Designing a minibinder against Na(+)/H(+) antiporter NhaA 2

The target is Na(+)/H(+) antiporter NhaA 2 from unclassified Anaeromyxobacter.

Target sequence: MLYEYSDYECPFCARSHEANKPILASRPDVKVVRRHFPLDDTCNPKLTRPFHVGACDLARAAICAEAQGRFEQMDDALFRNQAQKAPVRELARRIGLDVPRFDACLSSPETEKRLADDIESAIQAGVRGTPSYVYGGKVYPGDLATLLGAKPAATSGG

Starting minibinder sequence: GEVSEELKKEIEELMDEAKKVIEREYERVEEEEEEGEEGREKARKLSILMFILLYLFEYYQKHKDNDEDAAKIIVILLKIMLKMVEEIMQ

Structure prediction before any mutation:
């Protein structure tokens, strides 16, 4: 199981999102589990002052789109929205979400628990920044291509 | 010893500047992807500097109230980091 930790305001993550598409398309045997690690002090205890202001809310938007089966569409929209910073409700409308349900989800205890669990799992794994990949209990900062460069059975290197 | 408010302010301003500079220069490198291998090398170095900046942010948070020497070290390292960005972009 390979985990990818990301932050929707991280420009390195936005590049990885696009760069990883052909890599993963050529490796259908690889499953990536997406987890959130927003570099935002309002939800991430690794930060005690502002860094990527608003990133926690973007993570919540992705969680809530996932709850309606539209994670991939919101994921694309959020990374491509770094320059324009359209409100997440507008992105939700564009990808066809039930907006009242999305709004209620953004502040729900279930969303807060999922976000906190993702962040805690990153901290326990030793993730320090984004993007980071976790495989076989080891952290690989920033480089999915190198992690997957070996033959399928050997990519767990570490 | 206690870390002065002036030193805390200096550190926080340098951290904000480093984040801004690293991300801005990274975005410039991405817009100029046609530089090939040199652009990819610059992008890789800037990514590494961002991970180091985040480590310094964590280290500062641990020590900001009770270790003036650590705070002074952080100032020096942030200034070095900013110079390294300039050299990467040469």
């Amino acid at each position: 199981m390979l985990y990818e930790y990301s932050d929707y305001e991280c420009p390195f993550c936005a590049r990885s999102h696009e760069a990883n598409k052909p890599i993963l398309a050529s490796r259908p045997d690889v499953k990536v589990v997406r987890r959130h690690f927003p570099l935002d002090d309002t939800c991430n205890p690794k930060l005690t002052r502002p860094f990527h202001v608003g990133a926690c809310d973007l993570a919540r938007a992705a969680i809530c789109a996932e709850a309606q089966g539209r994670f991939e569409q919101m994921d694309d929209a959020l990374f491509r929205n770094q320059a324009q910073k359209a409100p997440v409700r507008e992105l939700a409308r564009r990808i066809g979400l039930d907006v009242p349900r999305f709004d209620a989800c953004l502040s729900s205890p279930e969303t807060e628990k999922r976000l906190a669990d993702d962040i805690e799992s990153a901290i326990q794994a030793g993730v320090r920044g984004t993007p980071s990949y976790v495989y076989g209990g080891k952290v690989y900062p920033g480089d999915l291509a190198t992690l997957l460069g070996a033959k399928p059975a050997a990519t767990s290197g570490g | 010893g206690e870390v002065s408010e002036e030193l805390k302010k200096e550190i926080e301003e340098l951290m904000d500047e480093a984040k801004k500079v690293i991300e801005r220069e990274y975005e410039r490198v991405e817009e100029e992807e046609e530089e090939g291998e040199e652009g990819r090398e610059k992008a890789r170095k800037l990514s590494i500097l961002m991970f180091i900046l985040l480590y310094l942010f964590e280290y500062y948070q641990k020590h900001k109230d009770n270790d003036e020497d650590a705070a002074k070290i952080i100032v020096i390292l942030l200034k070095i980091m900013l110079k390294m960005v300039e050299e990467i972009m040469q």

All structures and binding outcomes here are computed predictions, and none has been measured in an experiment.

Q: What happens with A to I at position 43 and L to F at position 54, both in the binder's second helix?

A: The modelled interface deteriorates sharply, and the starting design remains the current lead. Binder A43 only grazes target F12, whereas I43 rests against target R15. Binder L54 lies against target L39 and F51; the bulkier F54 keeps L39 but trades F51 for target L47 and R128. Leaving target F51 may be costly, though the two mutations cannot be judged separately.

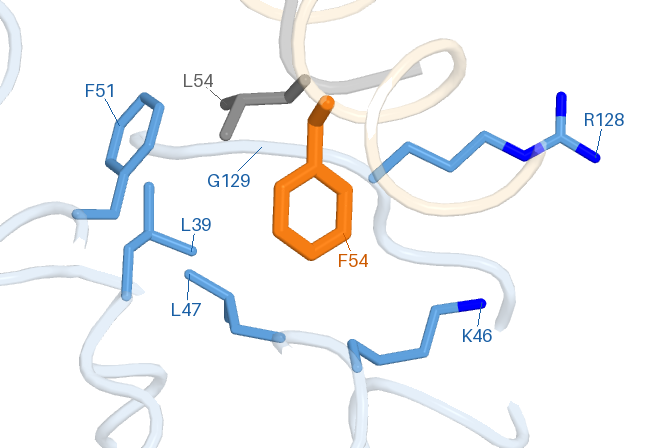
L to F at position 54, with the old side chain in gray, the new one in orange and target residues, including L39, L47, F51 and R128, in blue. In every panel, a dashed line is a polar contact in that particular model; the description keeps to bonds found in a majority of the models.

Q: How does the binder fare with Y to Q at position 26 and E to P at position 30, in its first helix?

A: This variant ranks far lower. In the current lead, Y26 covers target P11, F12 and R15, and E30 forms a salt bridge with R15. The variant cannot be placed on the target with confidence, so its contacts are unknown. Losing the aromatic ring could hurt, as could putting proline into a helix.

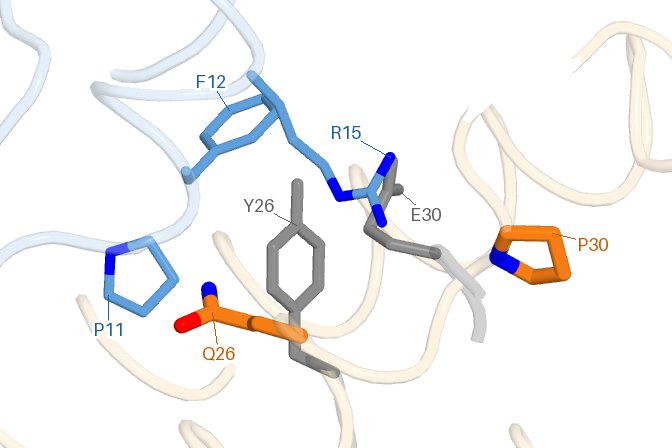
Y to Q at position 26 and E to P at position 30, with target P11, F12 and R15.

Q: What does S to F at position 47, in the second helix, do?

A: The modelled interaction gets stronger, and the variant becomes the current lead. The small serine touches only target F12. Phenylalanine keeps that contact and extends to target P131, P141 and G142. Aromatic rings fit well against proline rings and the exposed backbone of glycine, so the gain probably comes from covering this largely nonpolar patch.

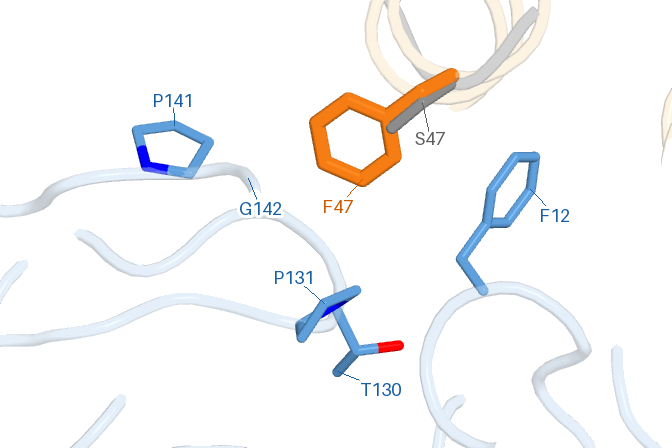
S to F at position 47, with target F12, P131, P141 and G142.

Q: With F47 in place, what follows from K to W at position 19, in the first helix?

A: The mutation is predicted to weaken binding and is dropped. Binder K19 lies against target F51 and hydrogen bonds to its backbone. Tryptophan touches target F51 and L39 but lacks that bond, and binder L54 loses its own contact with L39. The large ring may be displacing a useful neighbor.

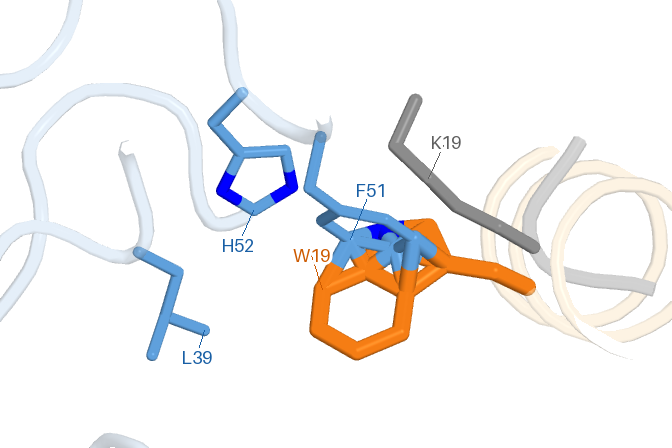
K to W at position 19, with target L39, F51 and H52.

Q: What about M to F at position 50 with Q to G at position 61, both in the second helix?

A: The modelled interface improves, and both mutations join F47 in the current lead. Binder M50 contacts target F12 and F51, and F50 adds target C10 and L39. Glycine gives up the hydrogen bond from Q61 to target T48 and hardly reaches that residue, while binder K19 loses its backbone hydrogen bond. Fuller hydrophobic packing by F50 plausibly outweighs these losses, but neither mutation is tested alone.

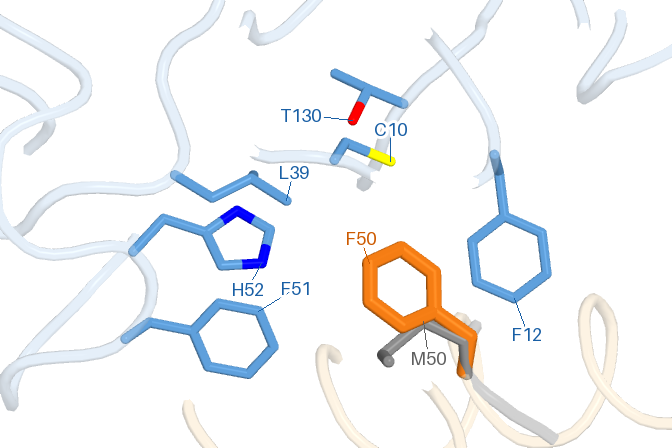
M to F at position 50, with target C10, F12, L39 and F51.

Q: How does E to Q at position 58, in the second helix, compare?

A: It ranks about level with the current lead, so E58 stays. Glutamate forms a salt bridge with target K46. Neutral glutamine still touches K46 and hydrogen bonds to the backbone of target R128, so one polar interaction may compensate for the other.

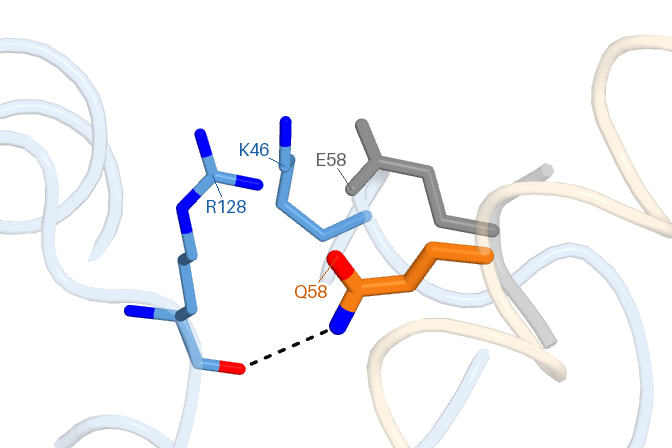
E to Q at position 58, with target K46 and R128.

Q: What is the effect of Y to F at position 26, in the first helix?

A: Predicted binding is essentially unchanged, and Y26 is kept. Either ring covers target P11, F12 and R15, and in the variant binder I22 also meets F12. This suggests that the tyrosine hydroxyl contributes little.

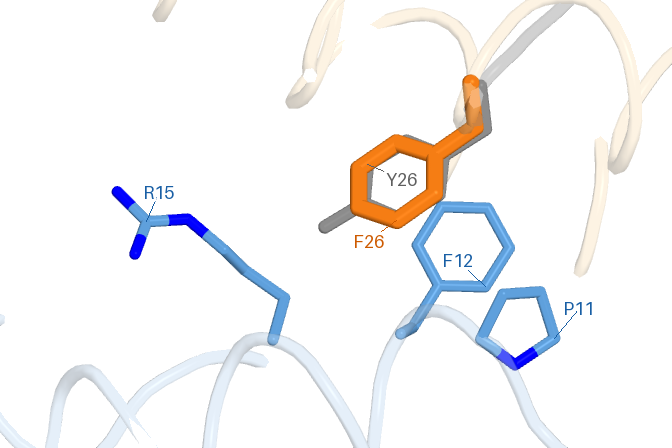
Y to F at position 26, with target P11, F12 and R15.

Q: Where does K to R at position 19 leave the design?

A: The modelled interaction holds steady, and the current lead stands. Arginine keeps lysine's contact with target F51 and restores the hydrogen bond to its backbone, without evident benefit. Unlike tryptophan, both residues are flexible and positively charged, which may suit this spot.

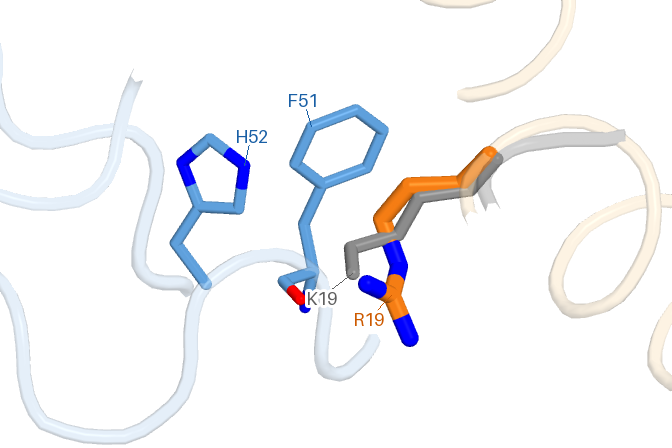
K to R at position 19, with target F51 and H52.

Q: Suppose Y to F at position 26 comes with E to R at position 31, also in the first helix?

A: The pair performs about the same in silico and is not adopted. F26 preserves the tyrosine's contacts, and position 31 has no lasting contact with the target, whichever charge it carries. A new contact between binder L46 and target F12 brings no clear advantage.

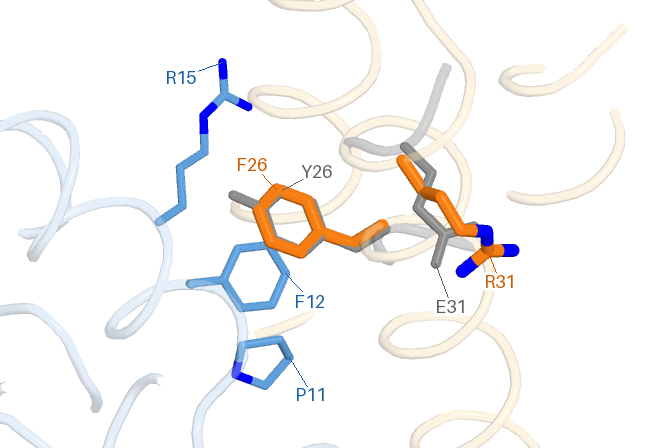
Y to F at position 26 and E to R at position 31, with target P11, F12 and R15.

Q: And if Y to F at position 26 is paired with E to M at position 30?

A: The ranking again stays about the same, leaving the current lead in place. In that design, E30 rests against target R15 without the salt bridge seen at the start, and methionine does likewise. A negative charge therefore seems dispensable here.

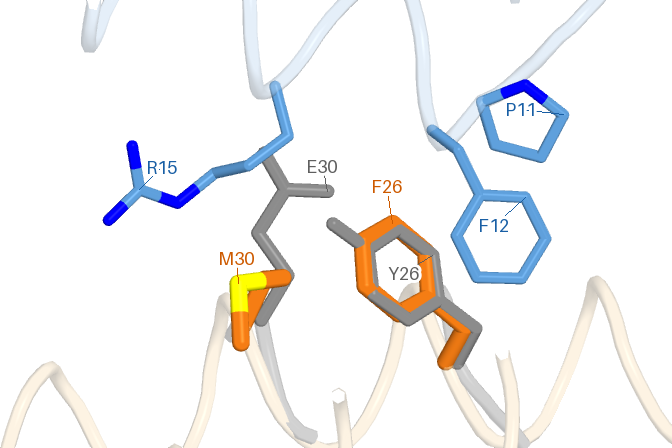
Y to F at position 26 and E to M at position 30, with target P11, F12 and R15.

Q: What comes of M to F at position 15, in the first helix?

A: The modelled interface is about as good as before, and M15 stays. Methionine only brushes target R49, and phenylalanine finds no consistent partner, although binder K19 regains its backbone hydrogen bond. A larger hydrophobic group presumably needs a surface within reach to be useful.

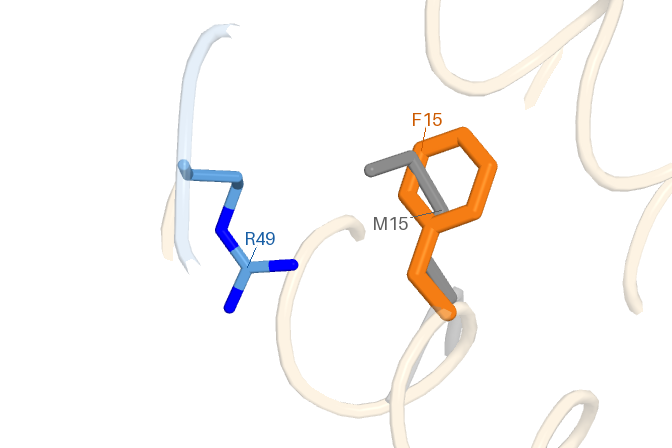
M to F at position 15, with target R49.

Q: What happens when M to F at position 15 and K to R at position 19 are combined?

A: Together they rank alongside the current lead, and neither is carried forward. R19 hydrogen bonds to the backbone of target F51, F15 remains unengaged, and binder D16 loses its salt bridge with target R49. The gain and loss may cancel, or both may be minor.

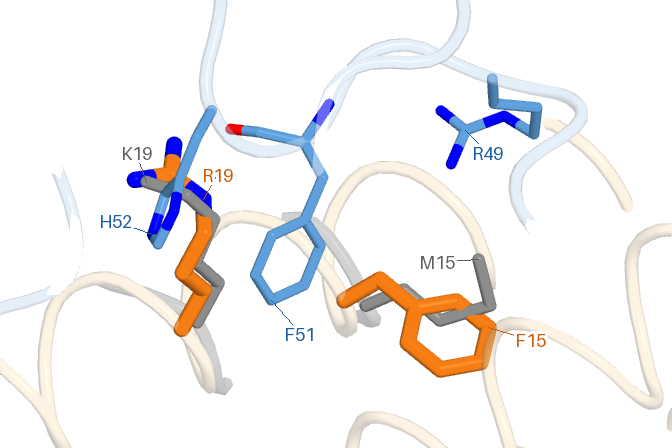
K to R at position 19 and M to F at position 15, with target R49, F51 and H52.

Q: How does the design respond to I to A at position 73, in the third helix?

A: Predicted binding is much the same, and I73 is retained. Neither side chain makes sustained contact with the target, which probably explains the indifference.

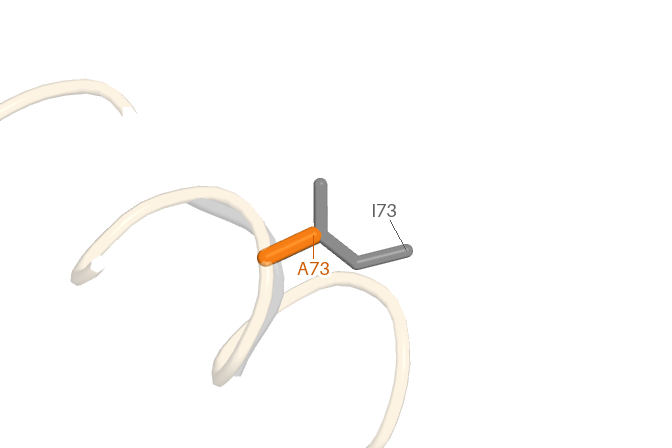
I to A at position 73, with no target residue near enough to draw.

Q: What do E to Q at position 12 and E to K at position 23, both in the first helix, do?

A: The variant underperforms in silico and is set aside. Q12 keeps the contact with target R49 and adds a hydrogen bond to it. Binder E23 touches target P11 and H52 and hydrogen bonds to the histidine, whereas K23 retains only P11. Binder E27 also loses contact with P11. Losing H52 is a plausible cause, although the mutation at position 12 could contribute.

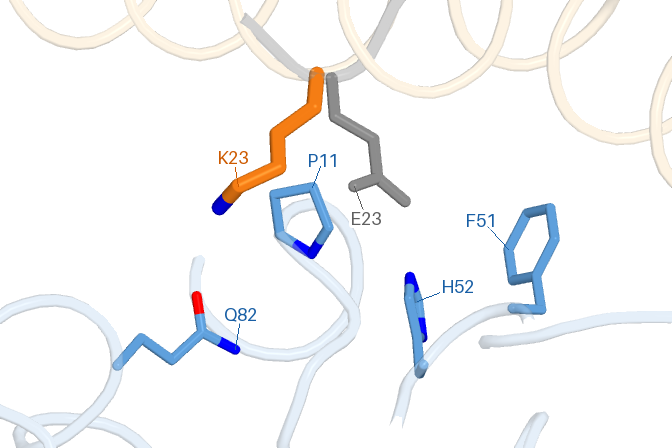
E to K at position 23, with target P11, F51, H52 and Q82.

Q: What about D to F at position 16 with E to A at position 23, in the same helix?

A: The modelled interaction gets weaker, so the current lead stands. F16 forfeits the salt bridge from D16 to target R49 and finds no stable contact in return. A23 loses target H52 and scarcely reaches P11, which binder E27 also leaves. Either lost polar interaction could account for the decline.

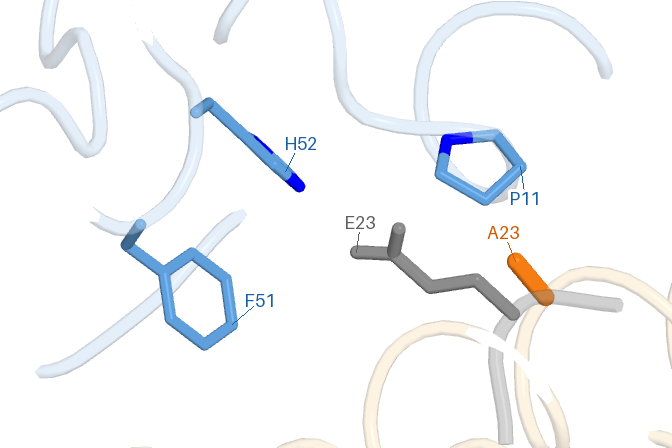
E to A at position 23, with target P11, F51 and H52.

Q: How do E to D at position 23 and E to N at position 58 fare together?

A: They are predicted to weaken binding and are not kept. Aspartate retains the charge but is one carbon shorter, touching target P11 without reaching H52. N58 loses the salt bridge to target K46, and binder E27 again leaves target P11. Every replacement of E23 loses H52 and ranks lower, suggesting that glutamate's reach matters, though each comes with a second mutation.

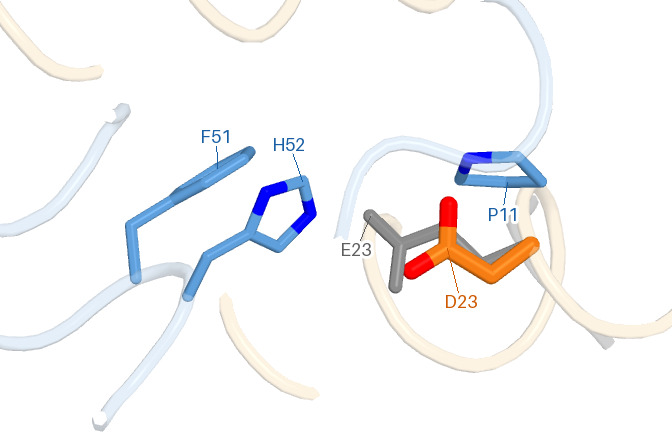
E to D at position 23, with target P11, F51 and H52.

Q: What does E to R at position 31 do by itself?

A: It roughly matches the current lead in silico and is not adopted. Neither residue engages the target steadily, and a new contact between binder M15 and target R49 makes no apparent difference.

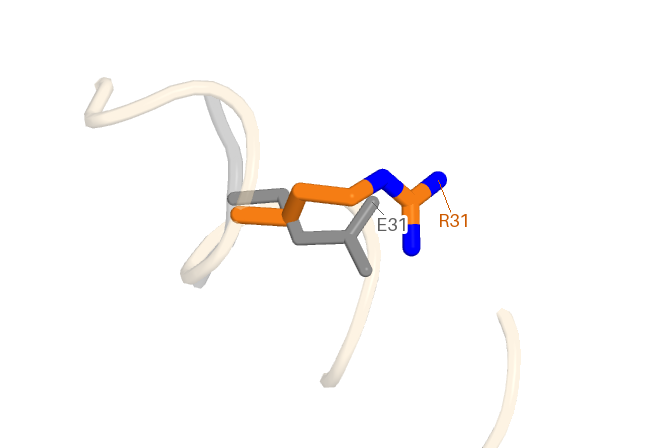
E to R at position 31, with no target residue close enough to show.

The best design overall carries S to F at position 47, M to F at position 50 and Q to G at position 61. It ranks far higher than the start, and its interface is predicted with confidence.

Final sequence: GEVSEELKKEIEELMDEAKKVIEREYERVEEEEEEGEEGREKARKLFILFFILLYLFEYYGKHKDNDEDAAKIIVILLKIMLKMVEEIMQ

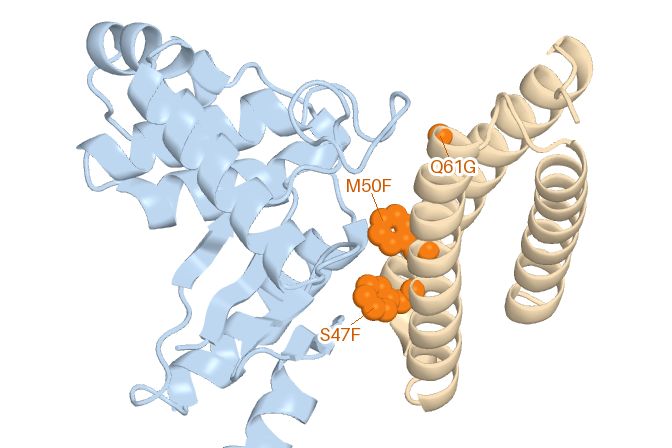
The whole final complex, with the target in pale blue, the binder in pale orange and the side chains that differ from the start as orange spheres.

Against this target, the predictions favor a hydrophobic face on the binder's second helix. The clearest evidence is for phenylalanine at position 47, covering target F12, P131, P141 and G142. Phenylalanine at position 50, introduced together with G61, meets target C10, F12, L39 and F51. Binder L53, L54 and F57 also gather around target F51, while the binder's own F51 lies against target G129, T130 and P141.

On the first helix, the predictions favor tyrosine or phenylalanine at position 26 against target P11, F12 and R15, glutamate at position 23 to reach target H52, and lysine or arginine at position 19 beside target F51. Binder D16 and E58 pair with target R49 and K46, though glutamine serves about as well at position 58. The mutations tried at positions 15, 31 and 73 offer no clear gain. The predictions argue against tryptophan at position 19 and, on the evidence of paired mutations only, against replacing E23, combining I43 with F54, or combining Q26 with a proline at position 30.